Reshaping a nanobody against a DUF6382 protein

The target was a DUF6382 domain-containing protein from Lachnospiraceae, possibly a single domain of it: MQIDYKRDLNHTYVILQEEKEPDTASYQIRMLLTNAIPGLLDCKIGKMDDKTLFYYEVTSKQSLQSVFEQRSIGAEALRKLFEQLLDLLEELGQYLLAPDGLVLQPELVFADANLENFSFCYLPGKQGHTGCFQKQIRELMEYLLPKLDHQEQDAVVLGYGLYREISAEIFSVEMIQALLYQTGKEKKETTEQEGKERPRACLKNI

The starting binder was a 112-residue nanobody: EVQLVESGGGLVQAGGSLRLSCVASGITSKRSVRAWYRQPPGNERDWVATIIRADTIYADSVKGRFTVSRDNAKNTLYLQMNSLEPEDTATYYCWDLRGRIWGQGTLVTVSS

The site was mostly helical. It offered nonpolar surface at target Leu145, Pro146, Val156 and Val157, aromatic rings at Tyr160 and Tyr163, and charges at Asp154 and Arg164, with His150 and Gln151 in a loop. All three nanobody CDR loops and part of the framework met it. Numbering runs sequentially along each chain, without an antibody scheme.

Every structure and binding effect here was computed, and none was measured. Each trial altered the parent sequence, meaning the best design up to that point.

The first trial was Arg53Leu in the binder's CDR2, where arginine only grazed target Arg164 and Ala168. The variant was predicted to outperform the parent sequence and took its place. Leucine rested against Tyr163 and Arg164, probably supplying useful nonpolar contact while removing a positive charge from beside another.

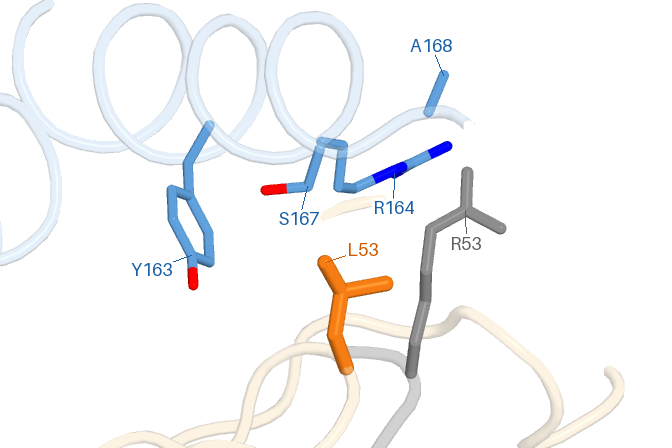
Arg53Leu near target Tyr163 and Arg164, with the old side chain gray, the new one orange and target residues blue. In every panel, a dashed line is a polar contact in that particular model; only those that persist from model to model count as bonds in the text.

Next came Ile57Thr, at a CDR2 residue that lay against target Leu145 and Pro146. Predicted binding went down, so isoleucine stayed. Threonine reached only Pro146, and binder Trp47 lost its own contact with that proline. The smaller, more polar side chain apparently covered this greasy patch less well.

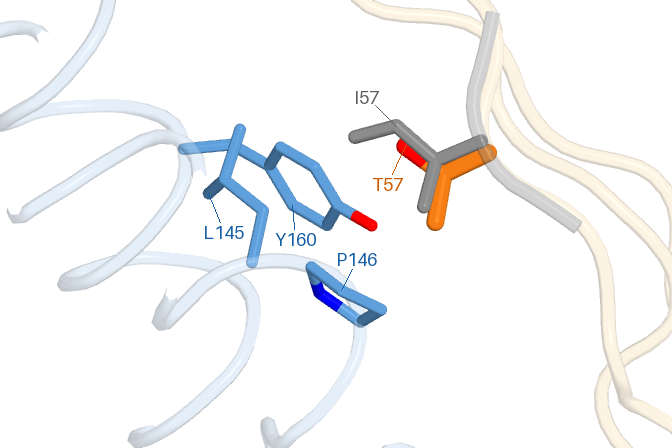
Ile57Thr with target Leu145, Pro146 and Tyr160.

One trial combined Val33Ile in CDR1 with Ile52Val in CDR2. Both old residues touched target Tyr160, and Ile52 also touched Tyr163. The computed verdict was improved binding, and both replacements were carried forward. Ile33 spanned Tyr160 and Arg164, while Val52 met Tyr163 and Arg164. Elsewhere, binder Arg100 gained a salt bridge to target Asp154, and binder Asp55 settled against Tyr163, clear of the like charge of Glu142. Redistributing bulk may have improved the fit, but neither replacement could be credited alone.

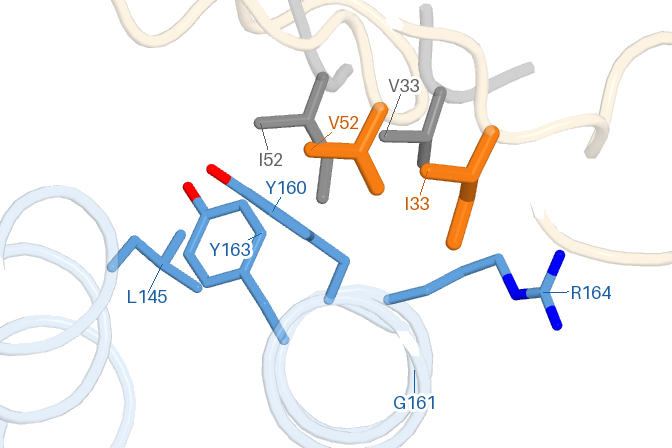
Val33Ile and Ile52Val with target Tyr160, Tyr163 and Arg164.

Thr50Trp changed a CDR2 residue that both hydrogen-bonded to target Tyr160 and leaned on it. This brought a large decline in predicted binding and was discarded. No reliable bound arrangement emerged, so the reason could only be inferred: tryptophan removed the hydroxyl and added a bulky ring system at a close contact.

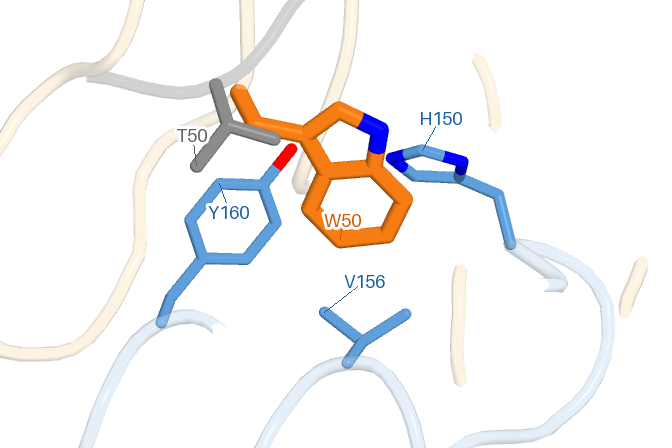
Thr50Trp with target His150, Val156 and Tyr160.

Thr50Val swapped that same hydroxyl, the partner of target Tyr160, for a methyl group. The variant was predicted to be a far weaker binder than the parent sequence, and threonine remained. Again the complex could not be modelled with confidence. Since valine is nearly threonine's size, the missing hydrogen bond was a likelier explanation than bulk.

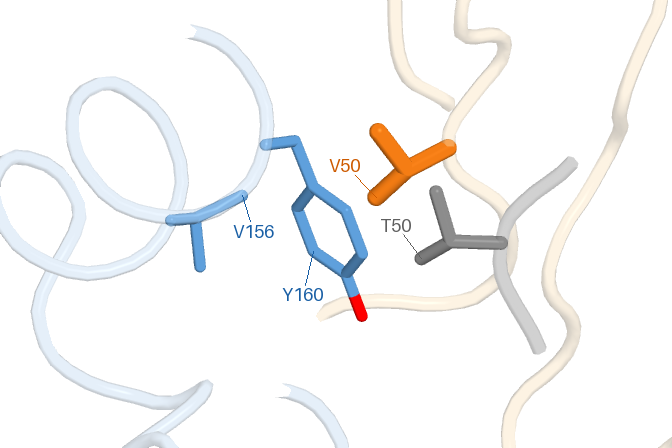
Thr50Val with target Val156 and Tyr160.

Arg31Gln altered a CDR1 residue with mixed interactions. The arginine formed a salt bridge with target Glu165 and a backbone hydrogen bond to Arg164, but also pressed against that arginine's like charge. The variant roughly matched the parent sequence in predicted binding and was not adopted. Glutamine kept only the backbone bond, so the lost attraction and the relieved repulsion may have cancelled.

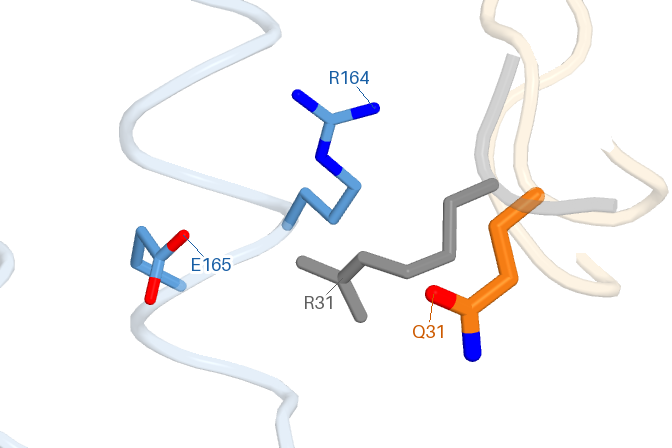
Arg31Gln with target Arg164 and Glu165.

Asp55Asn neutralized a CDR2 residue that formed a salt bridge with target Arg138 and both touched and hydrogen-bonded to Tyr163. Modelled binding stayed about level, and aspartate was retained. Asparagine preserved both Tyr163 interactions, although the salt bridge disappeared and binder Val52 slipped off Arg164. The charge seemed to contribute little overall.

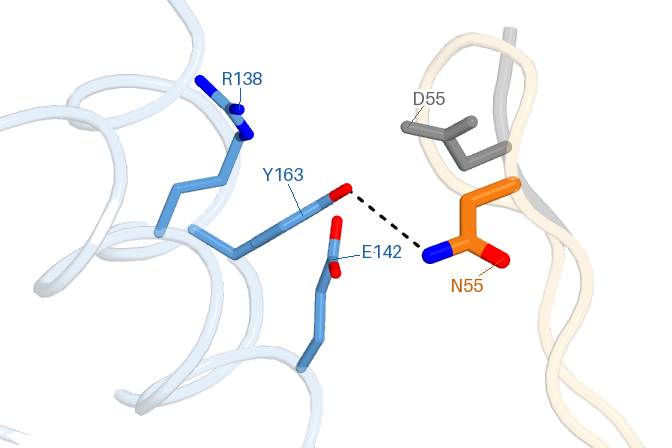
Asp55Asn with target Arg138, Glu142 and Tyr163.

Ile33Trp enlarged the binder side chain spanning target Tyr160 and Arg164. Binding was predicted to worsen greatly, and the replacement was dropped. Tryptophan touched Gly161 and Arg164 but left Tyr160. Binder Leu97 gained contacts, yet Ile57 lost target Leu145, and Asp55 exchanged its Arg138 salt bridge for a place near the like-charged Glu142. The large ring probably shifted the binder out of register.

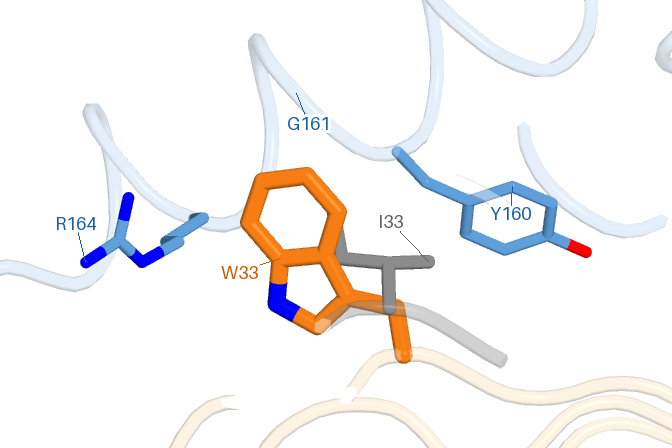
Ile33Trp with target Tyr160, Gly161 and Arg164.

Arg31Asp reversed the charge of the binder residue lying against target Arg164 and paired with Glu165. The result was a predicted improvement in binding, making this the parent sequence. Aspartate showed only the backbone hydrogen bond to Arg164, just as glutamine had, so direct contacts did not explain the difference. A negative charge near Arg164 may have helped even without a salt bridge.

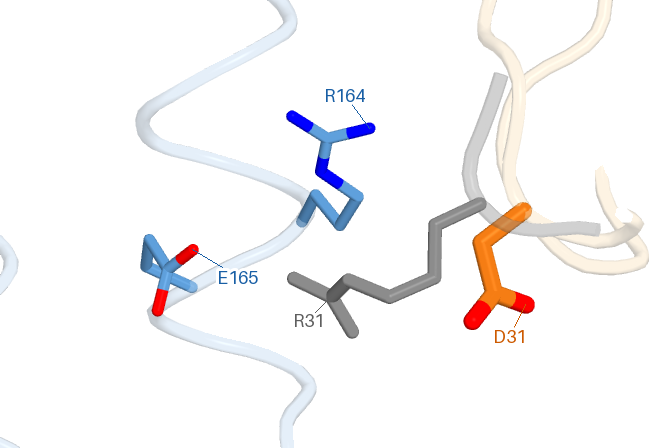
Arg31Asp with target Arg164 and Glu165.

In CDR3, Arg100Met replaced a residue that formed salt bridges with target Asp154 and Glu186 and lay along Val157. The variant was expected to be the weaker binder and was set aside. Methionine touched Gln153 and Val157 but could not pair with either acid, and binder Trp95 lost Val157. Nonpolar length was apparently no substitute for the charge.

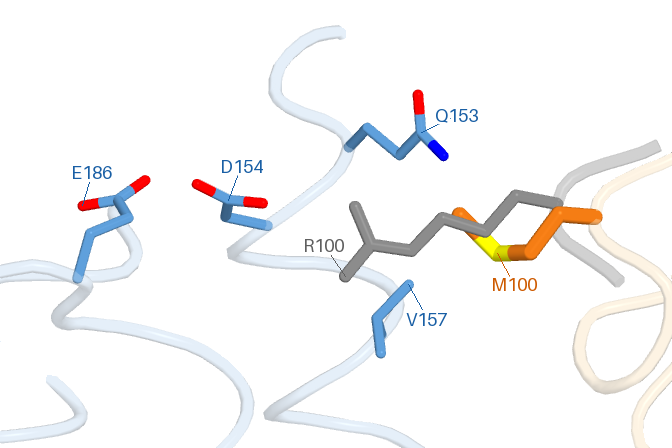
Arg100Met with target Gln153, Asp154, Val157 and Glu186.

Ile33Leu moved the branch point of the binder side chain touching target Tyr160 and Arg164. The parent sequence remained the better binder in the prediction, and was kept. Leucine held only Arg164. Binder Leu97 shifted toward Val156 and Tyr160, while it, Trp95 and Arg100 all lost target Val157. Like tryptophan, leucine missed Tyr160, suggesting that this position needed a particular shape to reach the ring.

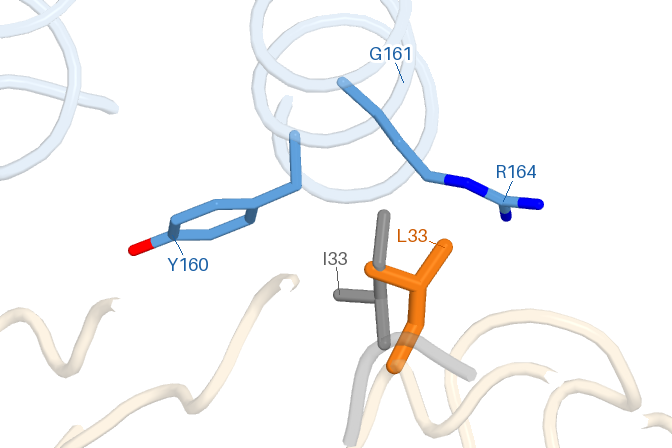
Ile33Leu with target Tyr160, Gly161 and Arg164.

Arg100His returned to the binder arginine that engaged target Asp154, Glu186 and Val157. Computed binding fell, leaving arginine in place. Histidine, shorter and mostly uncharged, made only a hydrogen bond to Gln153. Together with methionine, it pointed to a need for both reach and positive charge.

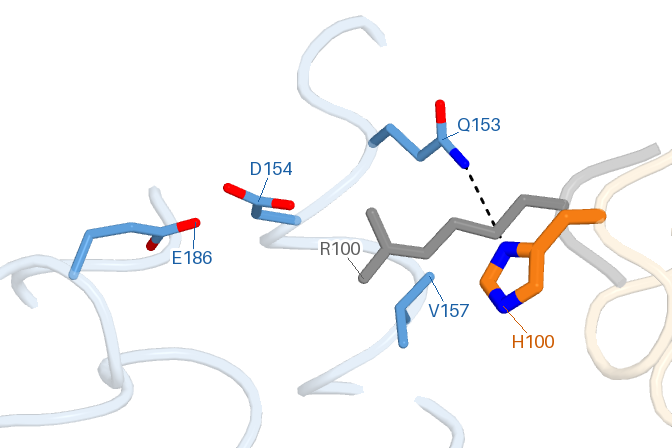
Arg100His with target Gln153, Asp154, Val157 and Glu186.

Ile57Leu put an isomer in place of the binder residue covering target Leu145 and Pro146. The verdict was much worse predicted binding, and the parent sequence stood. Leucine kept Leu145 but lost Pro146, the reverse of threonine. Covering both seemed important, although one lost contact hardly explained so large a drop.

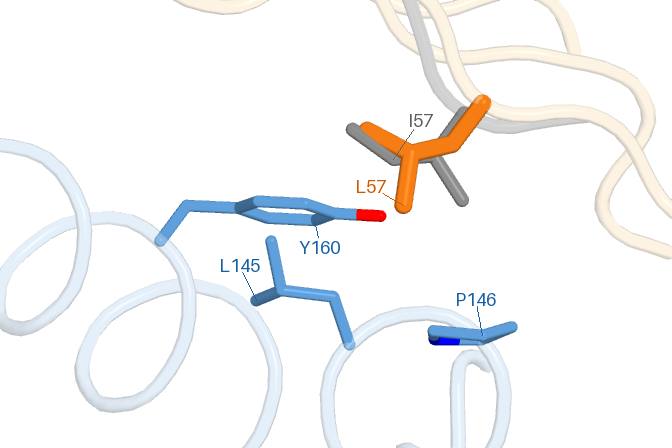
Ile57Leu with target Leu145, Pro146 and Tyr160.

Val52Asn and Leu97Ala were tried together. By then binder Val52 touched target Tyr160, Tyr163 and Arg164, while Leu97 in CDR3 rested on Val157. The pair produced a steep decline in modelled binding, and neither was kept. Asparagine still touched Tyr160 and hydrogen-bonded to its backbone and to Arg164, but lost Tyr163. Alanine scarcely reached Val157, binder Arg100 lost that valine, and Ile33 lost Arg164. The new hydrogen bonds apparently could not repay the lost packing, though the blame could not be divided.

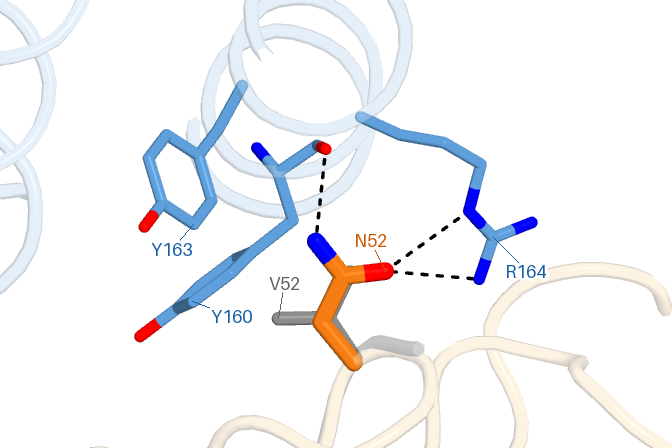
Val52Asn with target Tyr160, Tyr163 and Arg164, the old binder laid onto the new pose.

Ser32Ala removed a hydroxyl from a CDR1 residue with no consistent target contact. The variant was predicted to be the stronger binder and became the parent sequence. Alanine only brushed target Arg164, but binder Leu97 gained contacts with Val156 and Tyr160. The benefit may have been indirect, through how the loops settled.

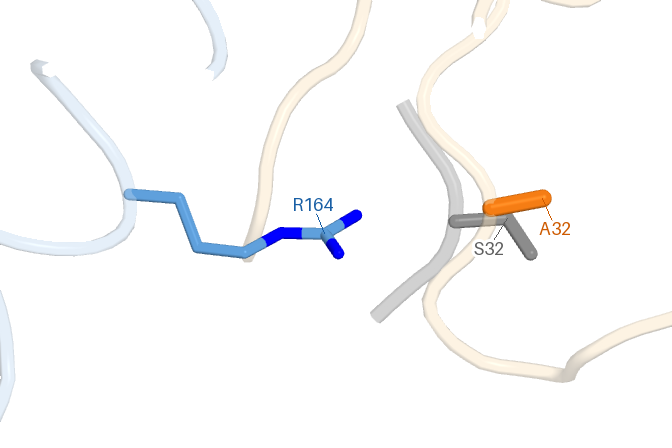
Ser32Ala with target Arg164.

Thr50Ile put a larger, branched hydrocarbon at the binder position that touched and hydrogen-bonded to target Tyr160. The parent sequence was predicted to bind far better than this variant, and stayed unchanged. No trustworthy complex was obtained. All three replacements here lacked threonine's hydroxyl, making its loss the simplest shared explanation.

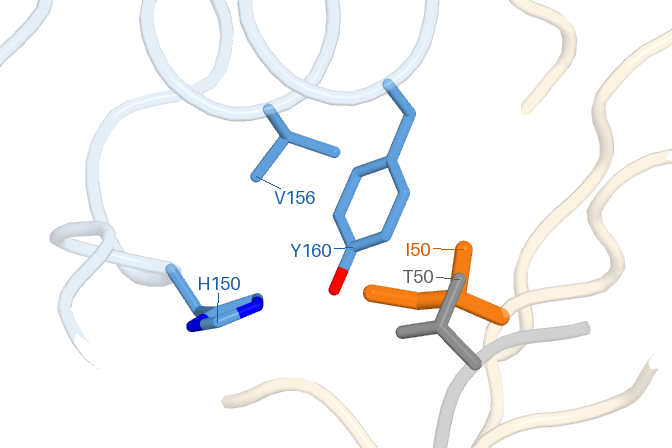
Thr50Ile with target His150, Val156 and Tyr160.

The best design carried Arg31Asp, Ser32Ala, Val33Ile, Ile52Val and Arg53Leu. It was predicted to bind far better than the starting nanobody, with a confidently modelled interface.

Its sequence was: EVQLVESGGGLVQAGGSLRLSCVASGITSKDAIRAWYRQPPGNERDWVATIVLADTIYADSVKGRFTVSRDNAKNTLYLQMNSLEPEDTATYYCWDLRGRIWGQGTLVTVSS

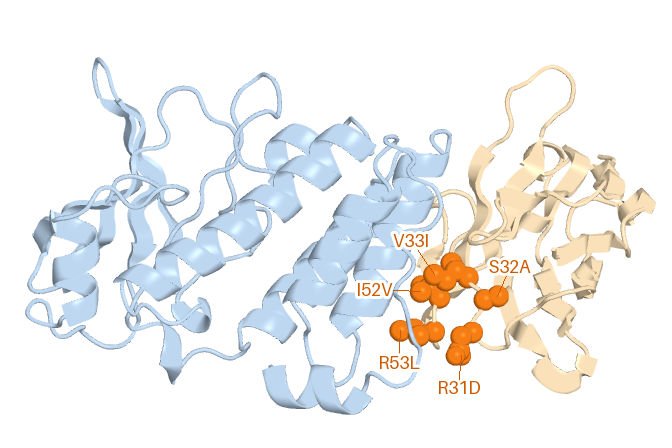
The final complex, with the target pale blue, the binder pale orange and side chains that differ from the start as orange spheres.

For this target, the predictions favored a close fit around Tyr160, with binder Thr50 supplying a hydrogen bond and Ile33 and Val52 supplying compact, branched surfaces. Binder Ile57 covered target Leu145 and Pro146, Trp95 and Leu97 covered Val156 and Val157, and the long, positive Arg100 paired with Asp154. Framework residues Tyr37, Arg45 and Trp47 held the target's His150 and Gln151 loop, though they were never varied.

Near target Arg164, the predictions preferred aspartate at binder position 31 and leucine at 53 to arginines, and alanine at 32 to serine. Position 55 accepted either aspartate or asparagine as a hydrogen-bond partner for Tyr163. The changes they disfavored were removing the hydroxyl at 50, giving up the arginine at 100, making 52 polar while shortening 97, and replacing isoleucine at 33 or 57, even with something as similar as leucine.